# Mutating a minibinder against a bacterial muconolactone isomerase domain-containing protein

Target sequence: MIAIGHLTESGLSPTDRHSVMLQEVPATLKLYLDGKIDQWFAKPDQTGVIFILNVTDVEEAKNLLEALPLGIAGMMEFDLIPVGPLSPLRMLIS

Starting binder sequence: SEEELRLAGISPSEVLSLITIFFFMAYGPKSISDPGEFLKEFEKFLKEAQEPVLEILRERRRKRNQ

All structures and binding outcomes here were predicted by computation, not measured.

1. When M25L/P52K was put into the binder, predicted affinity rose. In binder helix 2, L25 kept methionine's contacts with target M21 and G48, traded target M76 for T47, and lost a backbone hydrogen bond to target R17. In helix 3, K52 reached target L22 as well as P26. The new packing may have outweighed hydrogen bonds lost here and elsewhere. This mutant became the current lead.

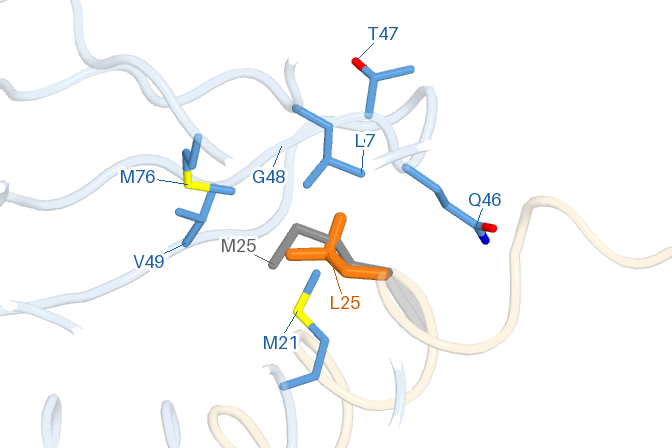
M25L near target M21, T47, G48 and M76, with the old side chain gray, the new one orange and target residues blue. Throughout, dashed lines are the polar contacts of just the one model drawn; the text counts only contacts that most of the models share.

2. What L57A/R60E did was boost predicted binding. A57 gave up a faint contact with target L33. E60 still lay against that leucine, but lost arginine's hydrogen bond to its backbone and salt bridge to target D34. Binder I10 shifted onto target L29 and L33, though the contacts do not clearly explain the gain. Both mutations were kept.

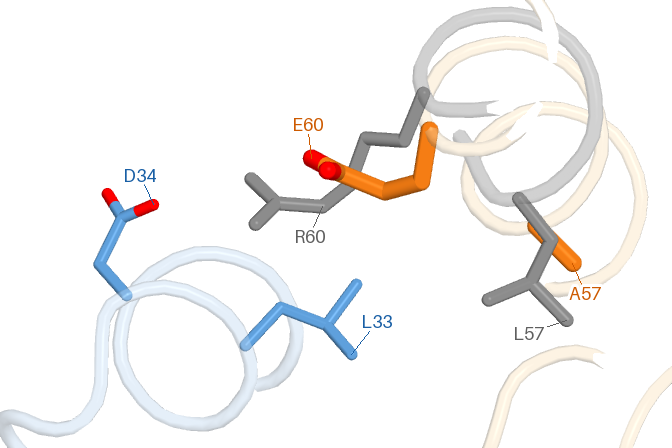
L57A/R60E beside target L33 and D34.

3. Versus the current lead, F45L/I56D was predicted to bind far worse, with no reliable bound arrangement. Binder F45 had covered target H18, M21 and L22, while I56 had met target P26, L29 and K30. Shrinking one hydrophobic side chain and charging the other probably undermined helix 3's packing.

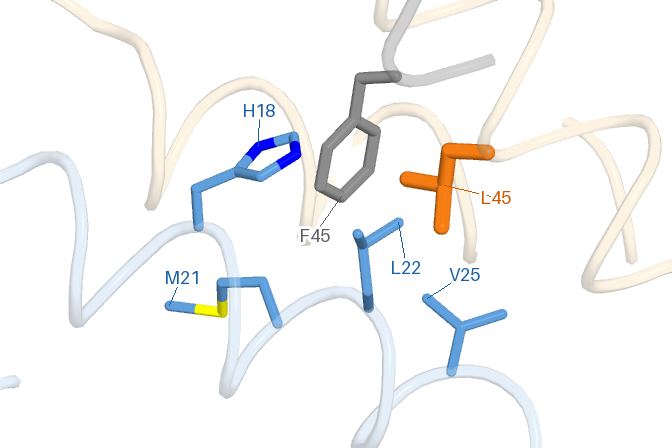
F45L beside target H18, M21 and L22.

4. With the current lead as the baseline, F22V/E48P/A49D/K52Q sharply lowered expected affinity, and the binder could not be placed with confidence. Its F22 ring had rested on target M21, E24, V25 and L70, and the other positions had bordered target L22. Losing the ring or putting proline into a helix could each have hurt.

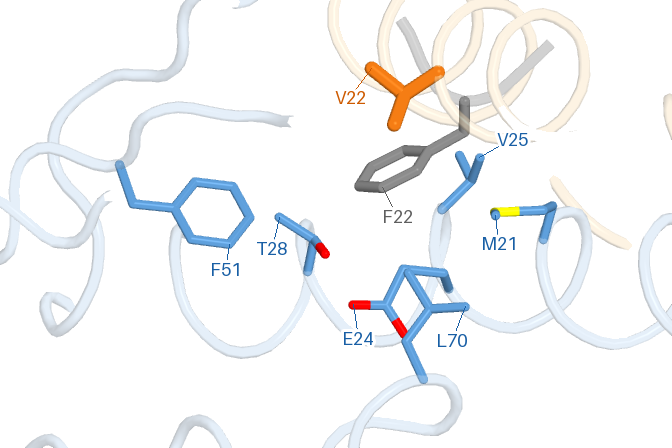
F22V, overlaid on the earlier pose, near target M21, E24, V25 and L70.

5. Once E14K/G28P was made, the modelled binder gripped about as tightly as the current lead, which stayed in place. K14 preserved both the packing and the hydrogen bond with target W40. That bond uses the binder's backbone, which may explain why reversing the charge was tolerated. P28, in a binder loop, only grazed target R17.

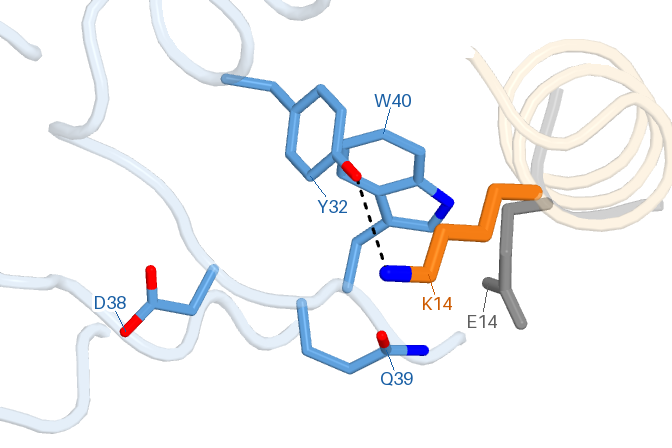
E14K near target Y32, D38 and W40.

6. When E14D/L25Y went into the binder, predicted affinity fell. The shorter D14 kept its backbone bond to target W40 but stopped packing against it. Y25 reached target M76 and hydrogen-bonded to the backbone of target G48 and V49, yet these additions did not make a better design.

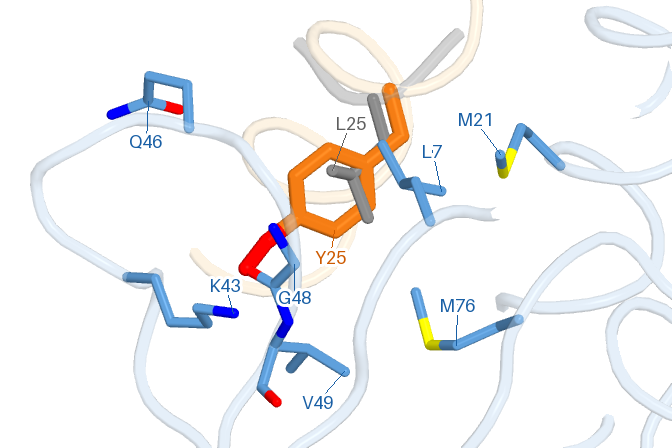
L25Y among target M21, G48, V49 and M76.

7. The effect of L18A/E59N was to reduce computed binding greatly, leaving no dependable complex. Binder L18 had nestled against target V25, T28 and W40, whereas binder E59 had no lasting contact. Removing leucine's hydrophobic bulk was therefore the likelier cause, although it was not tested alone.

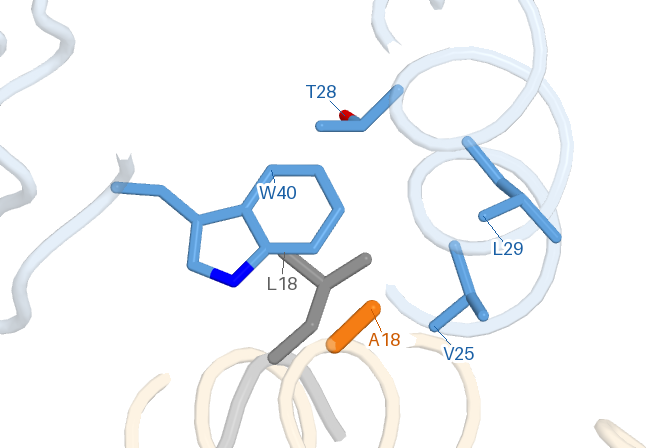
L18A facing target V25, T28 and W40.

8. Compared with the current lead, F45W/E59W bound worse in the prediction. W45 met the same target residues as phenylalanine (H18, M21 and L22), and W59 stayed off the interface. Binder E14 and L25 lost packing against target W40 and L7, respectively, perhaps reflecting a shifted fit.

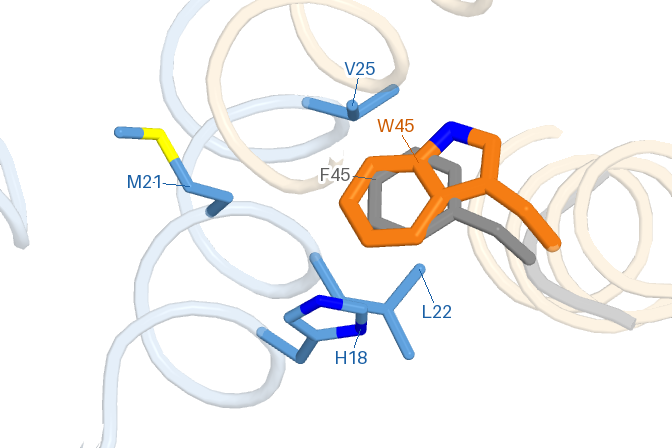
F45W against target H18, M21 and L22.

9. Relative to the current lead, I21F/E48V lowered predicted affinity. F21 retained target strand residues A42 and V49 but lost F41, while V48 still touched target L22. Binder E14 also lost its hold on target W40, suggesting that the larger ring sat poorly against the strands.

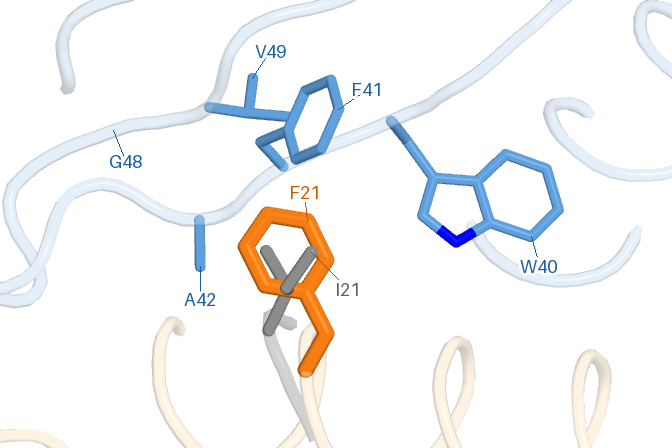
I21F beside target W40, F41, A42 and V49.

10. With E48G/K52Y/I56F/E60L in place, the binder was expected to grip far more loosely than the current lead. Y52 added target Q23, F56 added target L33, and L60 stayed on that same leucine, but G48 scarcely reached target L22. Glycine may have destabilized helix 3, or the new rings may have disturbed its seating.

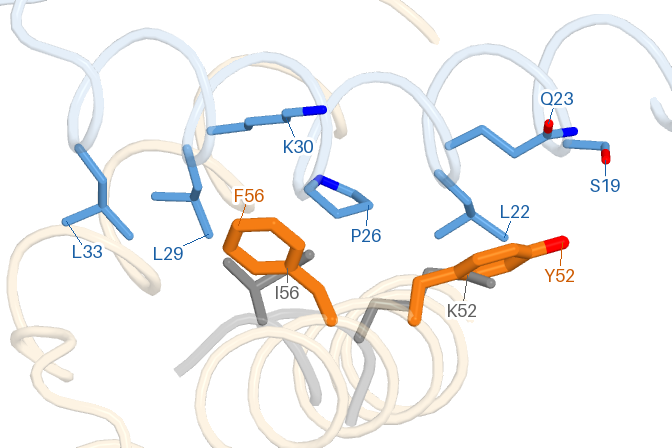
K52Y/I56F along target L22, Q23, P26 and L33.

11. When L25W/F45Q/E48V/V53Y was introduced, predicted affinity fell steeply, and no trustworthy binding mode emerged. Large rings replaced binder L25, which had fitted against target L7, M21, T47 and G48, and binder V53, which had touched target L29. Crowding was a plausible cause, as was losing the binder's F45 ring.

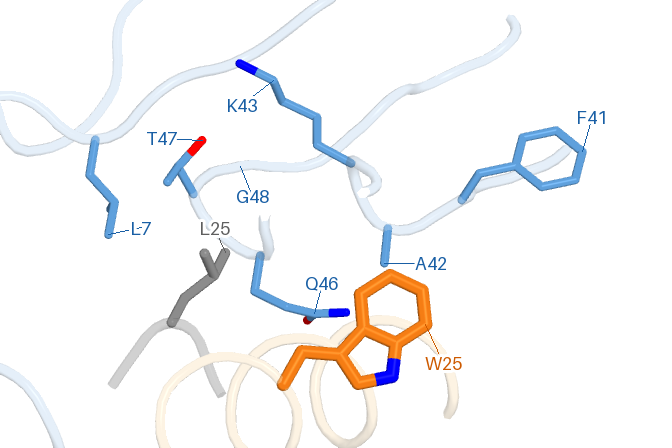
L25W, overlaid on the earlier pose, near target L7, T47 and G48.

12. What I10L/I56T did was leave predicted binding about where it was, so neither mutation was kept. In the binder's loop, L10 exchanged target L29 for Y32. T56 retained target K30 but lost P26 and L29. Binder V15 and L18 picked up target L29, possibly compensating.

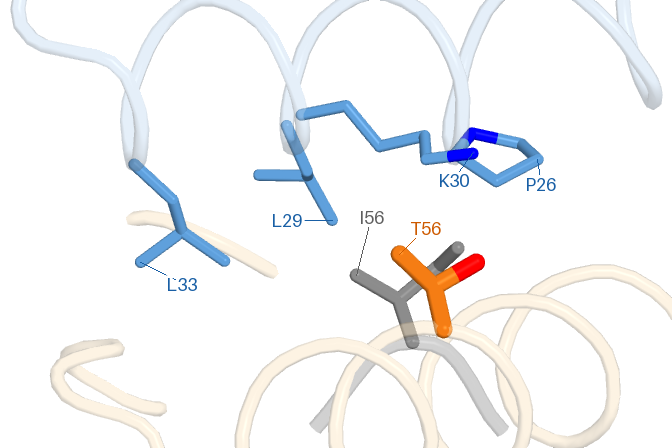
I56T near target P26, L29 and K30.

13. Versus the current lead, E14K/S17N/F24R/I56V was predicted to bind better. R24 settled against target Q46, which phenylalanine had only brushed, so a long polar side chain may suit that polar loop residue. K14 kept the backbone bond to target W40 without the packing, N17 still skimmed that tryptophan, and V56 preserved isoleucine's contacts. All four were carried forward, with no way to credit just one.

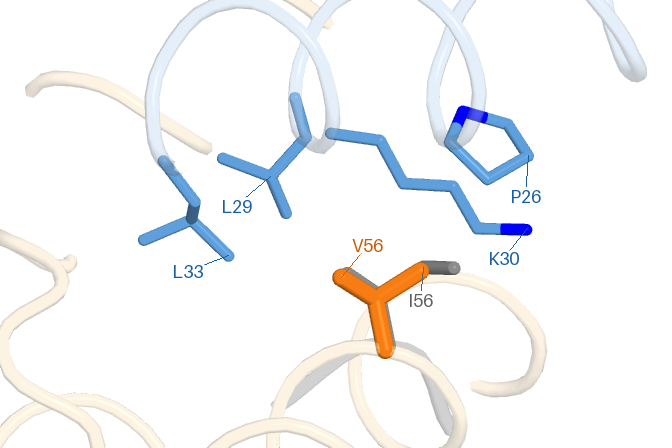
I56V near target P26, L29 and K30.

14. With this new lead as the baseline, L18F/E60I greatly lowered computed affinity. F18 traded target T28 for L29, and I60 hardly met target L33. Binder K14 lost its backbone bond to target W40, and binder F22 left target L70, as though the added bulk had displaced helix 2.

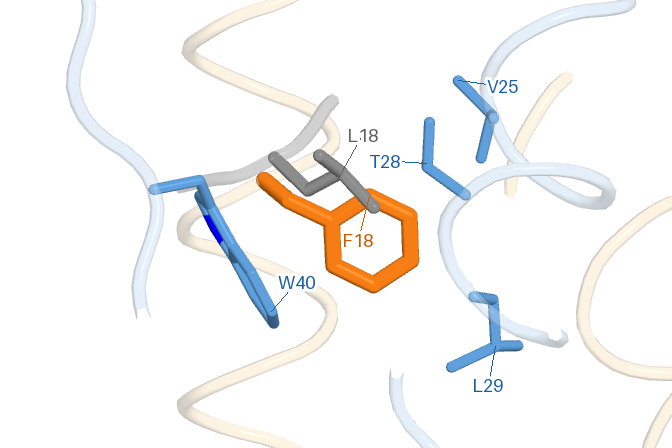
L18F among target V25, T28, L29 and W40.

15. Once L25I/F45H was made, the predicted grip was looser than the current lead's. I25, which branches closer to the backbone than leucine, lost target Q46 and T47. H45 kept only target H18, probably because its polar ring was a poor match for target M21, L22 and V25.

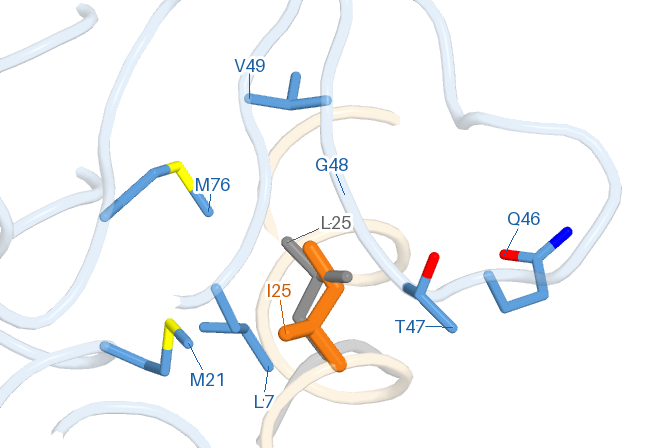
L25I near target M21, Q46, T47 and G48.

16. Putting L18I/F22E/L25H/E48W into the binder made expected affinity drop sharply, with no convincing placement on the target. Binder L18, F22 and L25 had covered a largely hydrophobic surface including target M21, V25, W40 and L70. E22 would bring a negative charge there, beside target E24, though any of the mutations could have contributed.

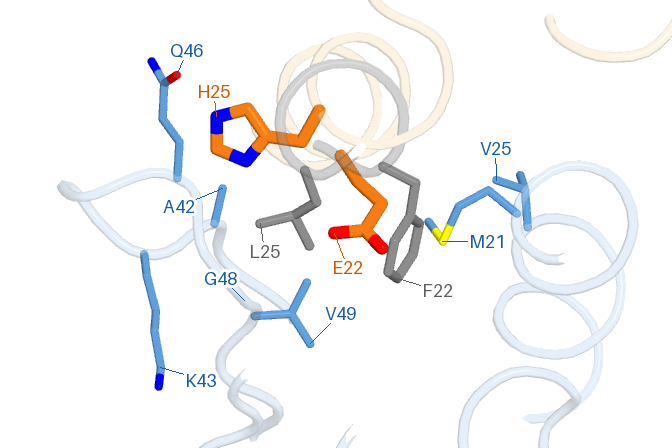
F22E/L25H near target M21, V25 and G48.

17. The effect of R24F/L25M/G36D/Q50G was to reduce predicted binding. F24 still met target Q46. M25 regained target M76 and the backbone bond to target R17, but lost target L7, Q46 and T47. D36 and G50 had no stable target contacts but could have affected helix 3, so the two reversions cannot take all the blame.

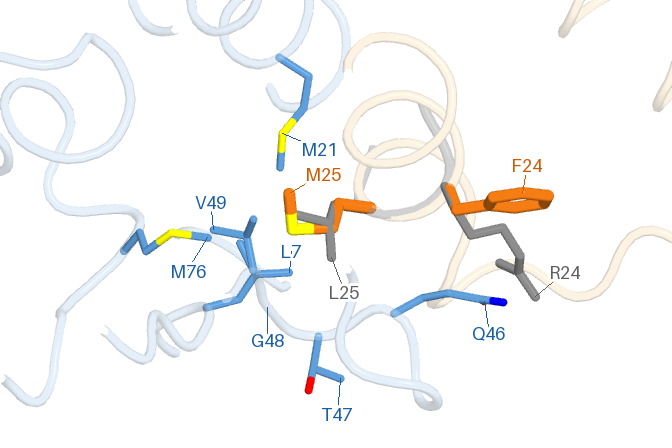
R24F/L25M near target M21, Q46, T47 and M76.

18. Against the current lead, L5F/V53A bound better in the prediction. Binder position 5, in helix 1, made no persistent target contact before or after. A53 eased away from target L29, while binder L18 gained that leucine and binder A49 gained target V25. The smaller side chain may have let its neighbours settle, but this is uncertain. Both mutations were kept.

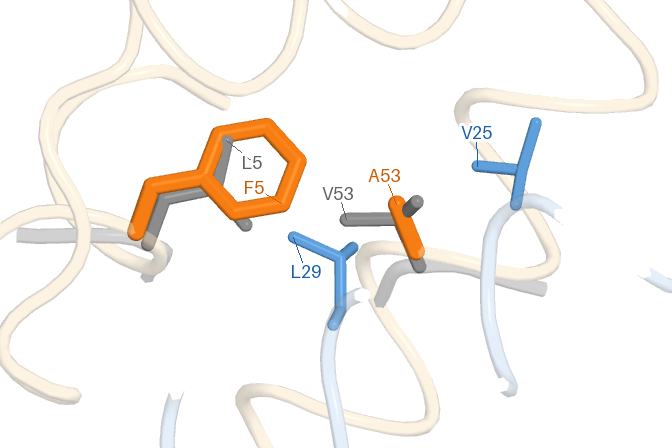
L5F/V53A with target V25 and L29.

19. With the current lead as the baseline, F22L/R24F/L25Q/A26E lowered modelled affinity by a wide margin. L22 fell short of target L70, while F24 stayed on target Q46. Q25 formed hydrogen bonds with target R17 and G48, and E26 bonded to target H18 but lost target M21. These bonds probably failed to repay the lost packing and the cost of taking polar groups out of water.

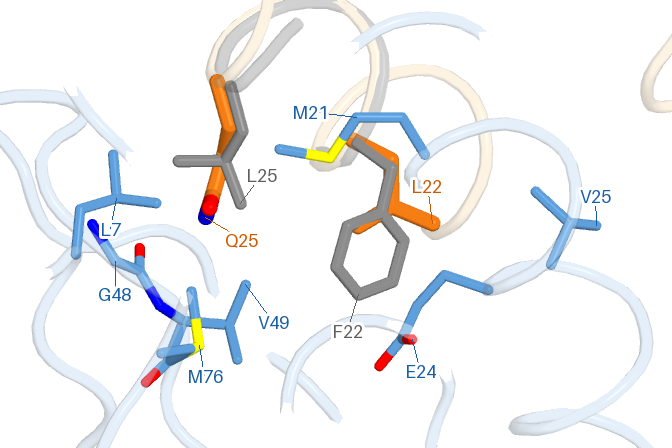
F22L/L25Q near target M21, E24, V25 and G48.

The best design was mutant 18, which was predicted to bind far better than the starting binder and had a confidently modelled interface. It carried L5F/E14K/S17N/F24R/M25L/P52K/V53A/I56V/L57A/R60E.

Final sequence: SEEEFRLAGISPSKVLNLITIFFRLAYGPKSISDPGEFLKEFEKFLKEAQEKALEVAREERRKRNQ

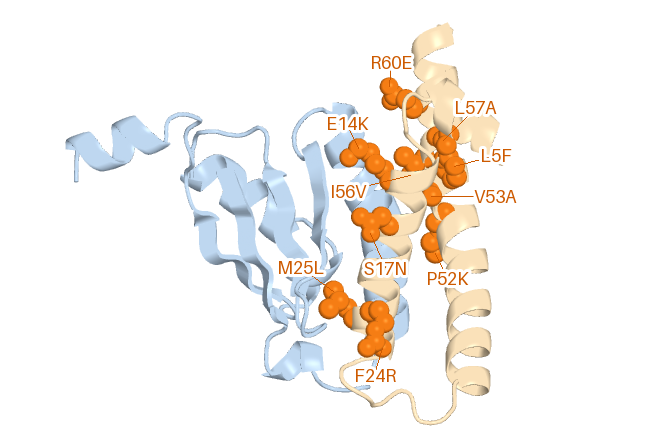
The whole final complex, with the target pale blue, the binder pale orange and side chains that differ from the start as orange spheres.

For this target, the predictions favored a closely fitted hydrophobic face on binder helix 2: L18 against target V25, T28, L29 and W40; I21 against the target's strands; F22 reaching target L70; and L25 beside target M21, T47 and G48. At the edges, binder position 14 accepted glutamate or lysine while its backbone bonded to target W40, and binder R24 met target Q46. On helix 3, they favored F45 over target H18, M21 and L22, along with K52 by target L22 and P26 and compact nonpolar residues at 53 and 56.

The predictions disfavored mutants that shrank, enlarged or added polarity to the central hydrophobic positions (18, 21, 22, 25 and 45), and those that put glycine or proline into helix 3. Because mutations always came in groups, these preferences remain inferences. Overall, predicted binding was better served by preserving the hydrophobic fit than by adding hydrogen bonds or larger rings.